The target is glycine cleavage system protein H, from bacteria.

Target sequence: MPINPQETIYYKRARFTTRLPLGRMYDRSHFWRLEMEPDLYRVGLTKFATRMLGDLVEVDFQAKVGDPVTFGQVLGTIEGFKAVSELYSMMEGEFAGLNTDLMNDPTLLDSDPYDAGWLYLIRGTAGETSLDVQGYIALLDATVDRMLEQQGSESKGKPC

Starting binder sequence: MFREQRLLAVYDFRLDGEPVELSLYEAEKRGVAARLSRGGWVYARRQGDRVKFRRRTRSGRVRNALLRDEDELAALIRDFPEAARERFLELLR

The predicted pose of the binder on its target:
């Protein structure tokens, strides 16, 4: 579903700027989930996560449709030039599909992370570890601040 | 959370009169990737008896191919400096 800008919250901290959709849940690993129909969820990465991976070159799923999955189970990997990340299940249930457009163009993860750049579908019950948008904003505040402190220290060429 | 990619080499050269830097990275599953400073990248890995090839152009277009041999791959990366092209091919063997 295309994102209605009026149904987003603007977020800016330091040089990171984004719009976060309302009405979906997030987690501490920077995944979002959106209920598409009862007990069926679409999952993707936030813009923050795609910025951390750099230019995206590949997405590999090892999970297959019909596979039972548990919270935190590795479903695949995402490869960027800066980093590689594992794809974790946000939920307990059954793997229900992947984004075939993404298999041909992984840059969709960055260009349209909340719509065309979705990752997978899972059928099951929502987990307890999810954050609403305000909780995710608090996580981003802490994360961005910590990154700035580390980058500032390292870039100054400390004697130690 | 995130594992950093391993930078293997950097090549400085000229392409169409423009100075360009090519950065070569180790990729997952014994693949290889290269980024060009002027924009775009190349990614490849073996997939069975083929080579999976993906290239993002400077304009942002993504092209995919499933290549039979090293000669087909070499033809698709003719814009690399010779040393970088040879290293890229070697890493896929």
């Amino acid at each position: 579903m295309p994102i209605n800008p009026q149904e987003t919250i603007y977020y800016k901290r330091a040089r990171f700027t984004t719009r976060l959709p309302l009405g979906r849940m997030y987690d501490r690993s920077h995944f979002w989930r959106l209920e598409m129909e009862p007990d069926l969820y679409r999952v993707g990465l936030t813009k923050f996560a795609t910025r951390m991976l750099g230019d995206l070159v590949e997405v590999d799923f090892q999970a297959k449709v019909g596979d039972p999955v548990t919270f935190g189970q590795v479903l695949g990997t995402i490869e960027g030039f800066k980093a590689v990340s594992e794809l974790y299940s946000m939920m307990e249930g059954e793997f229900a599909g992947l984004n075939t457009d993404l298999m041909n163009d992984p840059t969709l993860l960055d260009s349209d992370p909340y719509d065309a750049g979705w990752l997978y579908l899972i059928r099951g019950t929502a987990g307890e570890t999810s954050l609403d948008v305000q909780g995710y904003i608090a996580l981003l505040d802490a994360t961005v601040d910590r990154m700035l402190e580390q980058q500032g220290s390292e870039s100054k060429g400390k004697p130690c | 959370m995130f594992r950093e990619q391993r930078l293997l080499a950097v090549y400085d050269f000229r392409l169409d009169g423009e100075p360009v830097e090519l950065s070569l990275y180790e990729a997952e599953k014994r693949g290889v990737a290269a980024r060009l400073s002027r924009g775009g990248w190349v990614y490849a890995r073996r997939q069975g008896d083929r080579v999976k090839f993906r290239r993002r152009t400077r304009s942002g277009r993504v092209r995919n191919a499933l290549l039979r041999d090293e000669d087909e791959l070499a033809a698709l990366i003719r814009d690399f400096p010779e040393a970088a092209r040879e290293r890229f091919l070697e890493l896929l063997r």

All structures and binding effects described here were computed, not observed in an experiment.

## p.Glu28Asp + p.Arg35Leu

The binder's Glu28 lay against target Glu79 and Val84, while its Arg35 formed a salt bridge with target Asp55 and touched Phe81. With both swapped, predicted affinity fell below that of the starting design. Asp28 kept glutamate's contacts, and Leu35 still touched Phe81 but lost the bridge. Neither swap could be blamed individually.

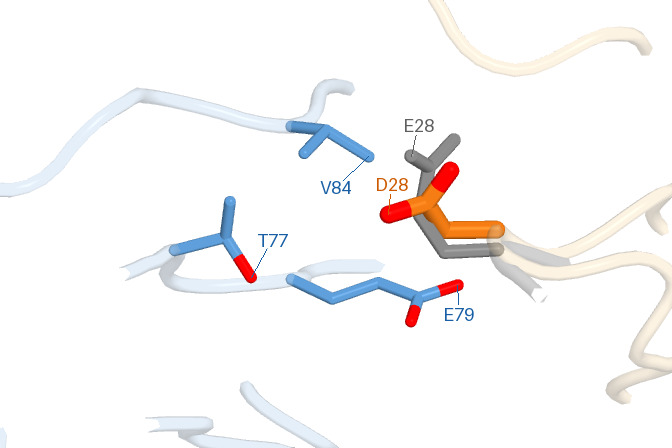
The p.Glu28Asp swap near target Thr77, Glu79 and Val84, with the old side chain gray, the new one orange and target residues blue. Throughout, dashed lines are the polar contacts of just the one model drawn; the discussion ignores those that don't recur across predictions.

## p.Arg45Lys + p.Asn64Arg

Binder Arg45 bridged target Glu58 and Asp60, and Asn64 hydrogen-bonded to the backbone of target Asn104. This variant scored far below the start. Arg64 kept that bond, but Lys45 reached only Glu58, and binder Arg54 lost hold of target Met103 and Pro106. Lysine's smaller charged tip may have spanned the acids less well.

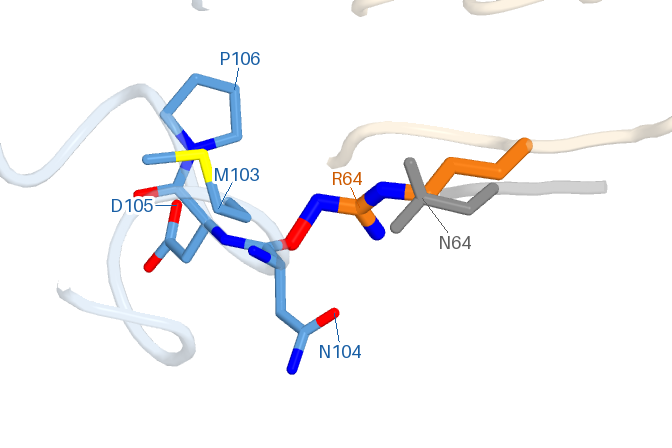
The p.Asn64Arg swap beside target Met103, Asn104, Asp105 and Pro106.

## p.Glu4Tyr + p.Glu28Gln

Binder Glu4 only grazed target Lys82 and Ala83, and Glu28 sat near the like charge of target Glu79. Predicted affinity was essentially unchanged, so the starting design stayed. Tyr4 remained peripheral. Gln28 removed the charge clash and kept the backbone hydrogen bond to Glu79, suggesting that the repulsion had cost little.

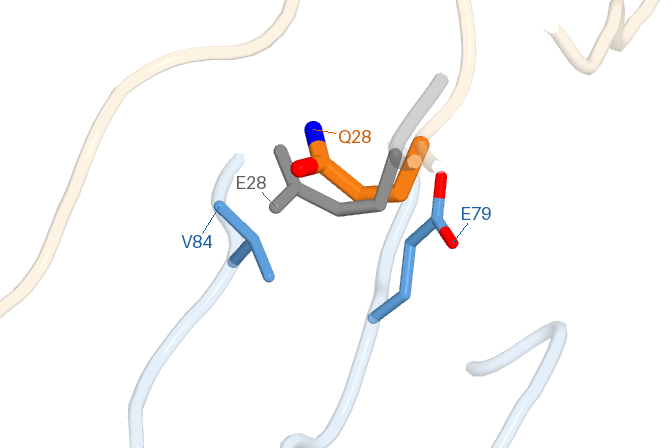
The p.Glu28Gln swap with target Glu79 and Val84.

## p.Phe2Leu + p.Arg54Leu

Binder Phe2 nestled against target Met52, Leu53, Ala83 and Ser85. Binder Arg54 bonded to the backbones of target Val57 and Met103, paired with Glu58 and touched Pro106. The variant was predicted to bind much more weakly. The pose shifted, leaving Leu2 on Met52 alone and Leu54 on Val57. Leucine offered neither a broad ring nor a hydrogen-bonding side chain, and both losses probably mattered.

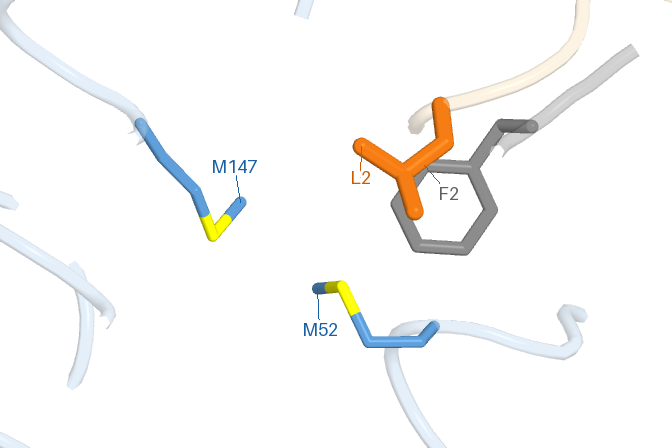
The p.Phe2Leu swap near target Met52 and Met147, with the old binder laid onto the new pose.

## p.Ala33Gly + p.Arg54Ala

Binder Ala33 touched target Phe81, while Arg54 held its polar network around target Glu58. Predicted affinity decreased sharply. The complex could not be modelled with confidence, so the new contacts were unknown. Removing arginine's bonds was a plausible cause, though glycine could also have loosened its strand.

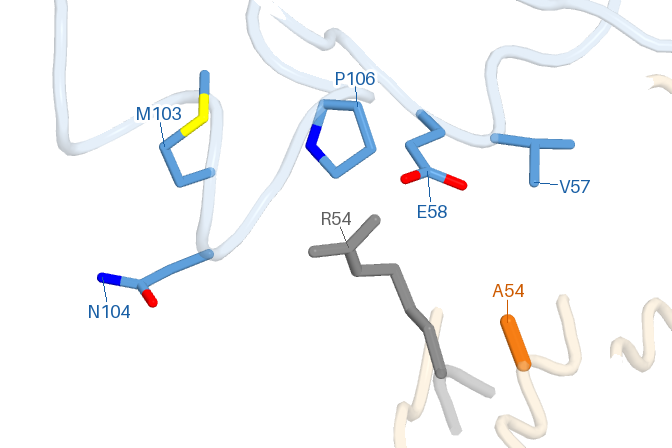
The p.Arg54Ala swap with target Val57, Glu58, Met103, Asn104 and Pro106.

## p.Glu28Tyr + p.Val62Met

Binder Glu28 rested on target Glu79 and Val84, and Val62 on target Asp105. The variant scored about level with the start and was not kept. Tyr28 added contact with target Thr77, but Met62 only brushed the surface and binder Lys29 lost its bridge to target Asp60. Small gains and losses may have cancelled.

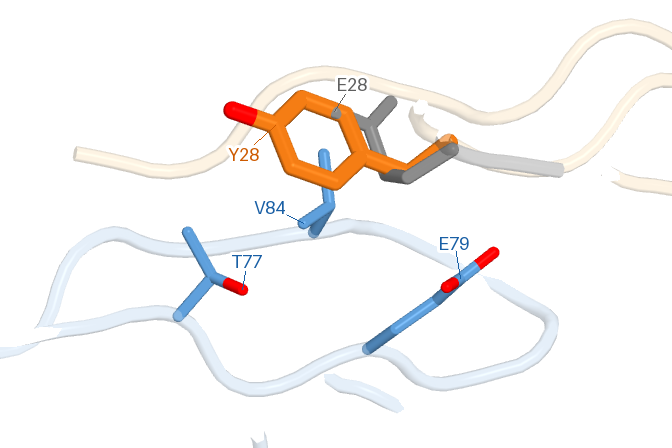
The p.Glu28Tyr swap among target Thr77, Glu79 and Val84.

## p.Glu4Arg + p.Gln5Arg

Binder Glu4 sat at the fringe, whereas Gln5 hydrogen-bonded to target Glu79 and the backbones of Gly80 and Lys82. Predicted affinity rose, making this the best design so far, and both swaps were carried forward. Arg5 kept the backbone bonds and formed a salt bridge with Glu79, while Arg4 stayed marginal. Binder Arg3 also gained a bridge to target Glu86, and Phe2 reached target Ala49. A more positive loop likely suited these acidic neighbours.

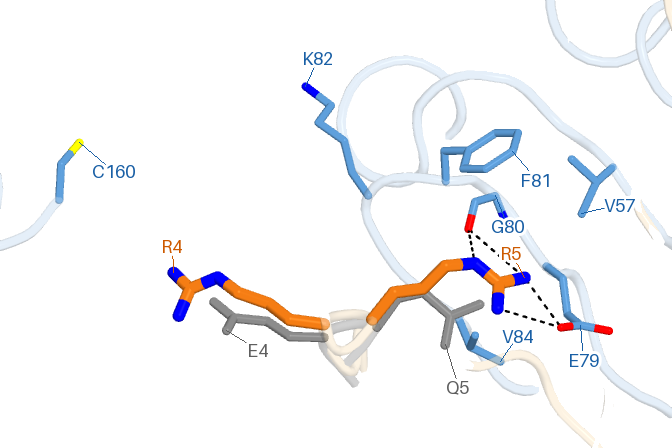
The p.Gln5Arg and p.Glu4Arg swaps with target Val57, Glu79, Gly80, Phe81, Lys82, Val84 and Cys160.

## p.Phe2Arg + p.Tyr43Phe

Binder Phe2 covered the patch around target Met52 and Leu53. Tyr43 lay on target Val57 and Glu58, and now also hydrogen-bonded to Glu79. The variant scored below the best design so far. Arg2 made only glancing contact, probably because its charge suited the greasy patch poorly. Phe43 kept the packing but lacked the hydroxyl for the bond.

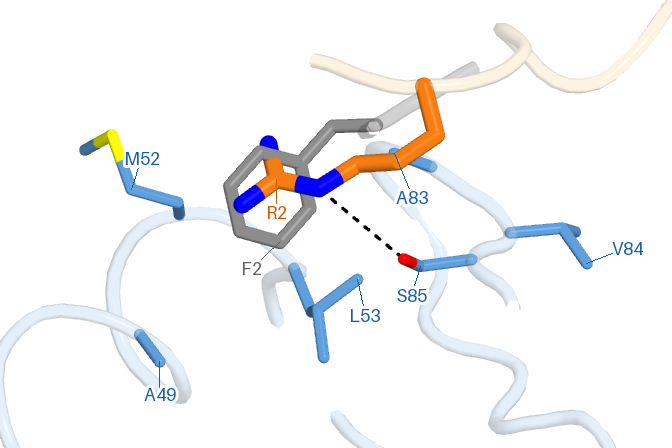
The p.Phe2Arg swap near target Ala49, Met52, Leu53, Ala83, Val84 and Ser85.

## p.Glu28Ser + p.Asn64Leu

Binder Glu28 leaned on target Glu79 and Val84, and Asn64 bonded to the backbone of target Asn104. Predicted affinity fell steeply. Ser28 kept its backbone hydrogen bond but seemed too short to pack, and Leu64 lost the bond to Asn104. Binder Arg3 and Arg5 also stopped packing against target Val84, suggesting wider loosening.

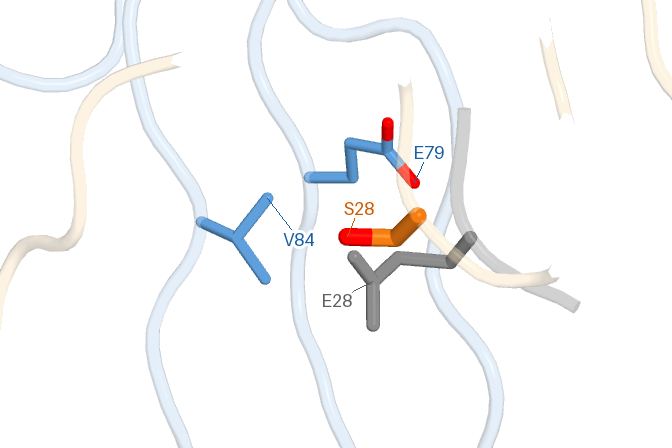
The p.Glu28Ser swap beside target Glu79 and Val84.

## p.Arg4Lys + p.Arg35Leu

Binder Arg4 skimmed target Lys82 and Ala83, while Arg35 engaged target Asp55 and Phe81. Predicted affinity held steady, and the best design so far was retained. Lys4 stayed peripheral, and Leu35 again kept Phe81 while giving up the salt bridge. That bridge therefore looked dispensable here, hinting that Asp28 or the different background had contributed to the first variant's decline.

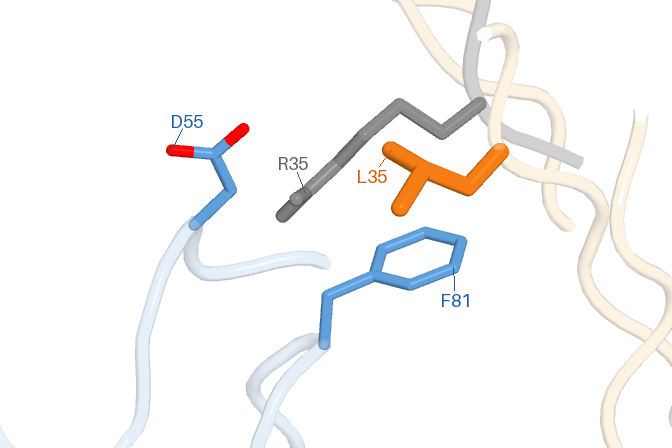
The p.Arg35Leu swap with target Asp55 and Phe81.

## p.Tyr25Ile + p.Arg35Glu

Binder Tyr25 and Arg35 both flanked target Phe81, with Arg35 also pairing with Asp55. This variant was predicted to bind more weakly than the best design so far. Both new residues still touched Phe81, but Glu35 put a negative charge near Asp55. Repulsion may have cost more than simply losing the bridge, although the missing tyrosine ring could also have counted.

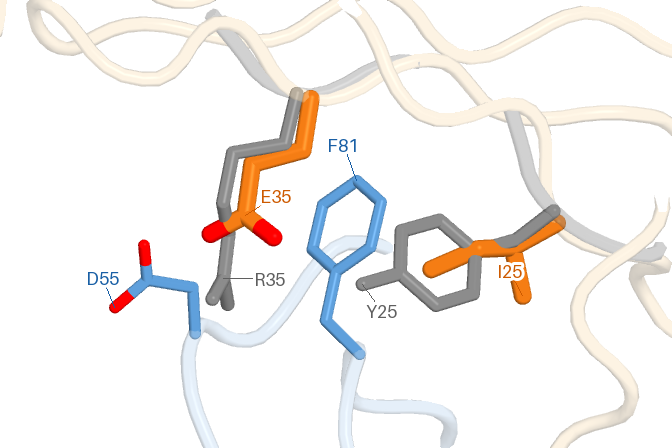
The p.Arg35Glu and p.Tyr25Ile swaps around target Asp55 and Phe81.

## p.Arg3Tyr + p.Tyr43Phe

Binder Arg3 paired backbones with target Val84 and bridged to Glu86, while Tyr43 hydrogen-bonded to target Glu79. Predicted affinity decreased markedly. Tyr3 preserved the Val84 contacts but lost the bridge, and Phe43 again lost its hydrogen bond. Giving up polar links to both glutamates was the likely cause.

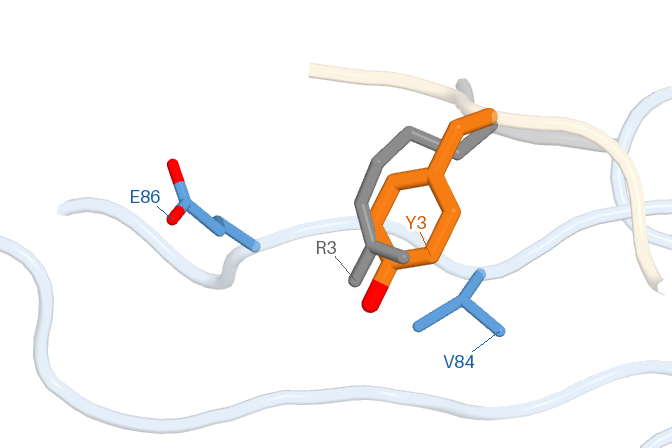
The p.Arg3Tyr swap next to target Val84 and Glu86.

## p.Arg54Met + p.Asn64Phe

Binder Arg54 and Asn64 bonded to the target backbone at Met103 and Asn104 respectively, with Arg54 also holding Val57 and Glu58. The pair of swaps scored below the best design so far. Met54 touched target Val57 and Phe64 touched Pro106, but this nonpolar packing apparently could not replace the polar bonds.

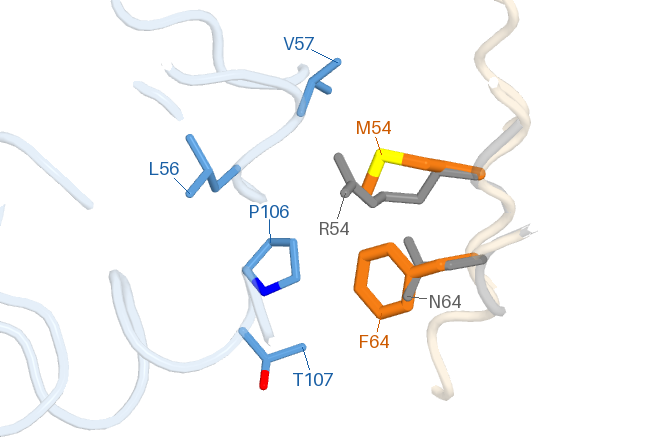
The p.Arg54Met and p.Asn64Phe swaps with target Leu56, Val57, Pro106 and Thr107, the old binder laid onto the new pose.

## p.Arg5Asn + p.Glu28Lys

Binder Arg5 bridged to target Glu79 and ran along the Gly80 to Val84 stretch, while Glu28 touched Glu79 and Val84. The variant was predicted to bind far more weakly. Asn5 retained only the bond to Gly80, Lys28 made no salt bridge with Glu79, and binder Arg3 lost target Glu86. The shorter residue at position 5 probably left the loop poorly anchored.

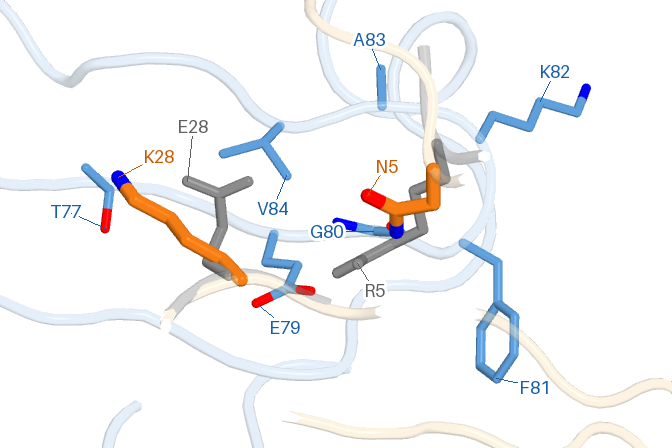
The p.Arg5Asn and p.Glu28Lys swaps with target Thr77, Glu79, Gly80, Phe81, Lys82, Ala83 and Val84.

## p.Arg35Tyr + p.Arg54Lys

Binder Arg35 paired with target Asp55, and Arg54 linked target Val57, Glu58, Met103 and Pro106. Predicted affinity fell a long way. Tyr35 touched only Phe81. Lys54 kept Val57 and Glu58 but lost the others, and binder Asn64 let go of target Asn104. Since the Asp55 bridge had seemed expendable, the likelier problem was that lysine could not match arginine's reach and forked tip.

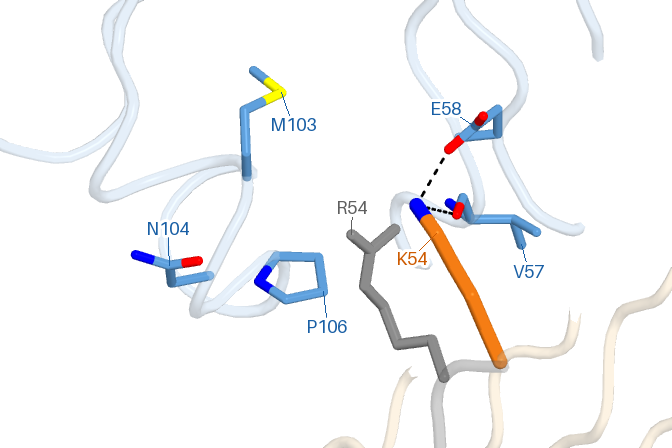
The p.Arg54Lys swap among target Val57, Glu58, Met103, Asn104 and Pro106.

## p.Ala27Phe + p.Lys29Phe

Binder Ala27 scarcely reached target Glu79, and Lys29 formed a salt bridge with target Asp60. Predicted affinity increased, and both swaps were kept. Phe27 settled against target Val57, Glu79 and Phe81, while Phe29 traded the bridge for packing on Thr77. The added ring contacts apparently outweighed that loss, along with some Arg5 packing and binder Tyr43's bond to Glu79.

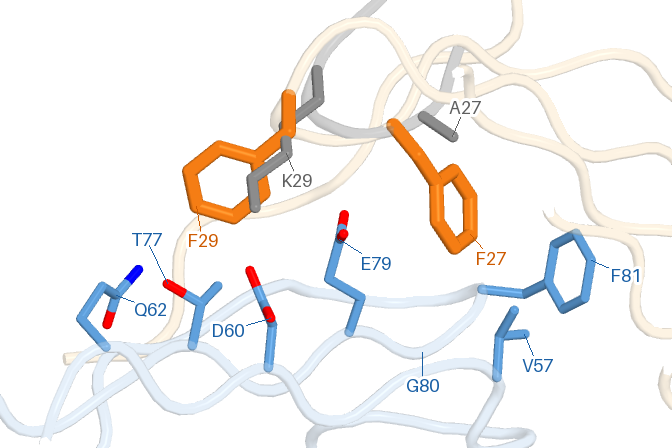
The p.Ala27Phe and p.Lys29Phe swaps with target Val57, Asp60, Gln62, Thr77, Glu79, Gly80 and Phe81.

## What the target wants

The best design overall carried p.Glu4Arg + p.Gln5Arg + p.Ala27Phe + p.Lys29Phe. It scored far above the start, with a confidently predicted interface.

Final binder sequence: MFRRRRLLAVYDFRLDGEPVELSLYEFEFRGVAARLSRGGWVYARRQGDRVKFRRRTRSGRVRNALLRDEDELAALIRDFPEAARERFLELLR

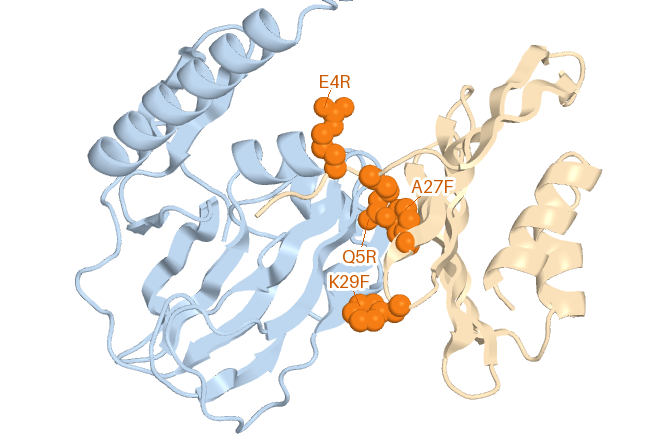
The final complex, with the target pale blue, the binder pale orange and side chains that differ from the start as orange spheres.

The predictions favored aromatic rings on the target's nonpolar patches. Binder Phe2 covered target Met52 and Leu53, Phe27 joined binder Tyr25 and Trp41 around target Phe81, and Phe29 rested on target Thr77.

They also favored arginines facing the target's acids: binder Arg3 at Glu86, Arg5 at Glu79, Arg45 at Glu58 and Asp60, and Arg54 at Glu58 and the nearby backbone. Binder positions 3 and 5 also paired backbones with the target. Every variant that replaced Arg54, Tyr43 or Asn64 of the binder scored lower, although swaps always came in pairs, leaving individual contributions uncertain.

Binder position 4 was permissive, position 28 accepted glutamine or tyrosine, and position 35 could take leucine. The predictions argued against shortening positions 5 or 28, removing the ring at 2, placing an acid near target Asp55, or treating lysine as a stand-in for arginine at 45 or 54.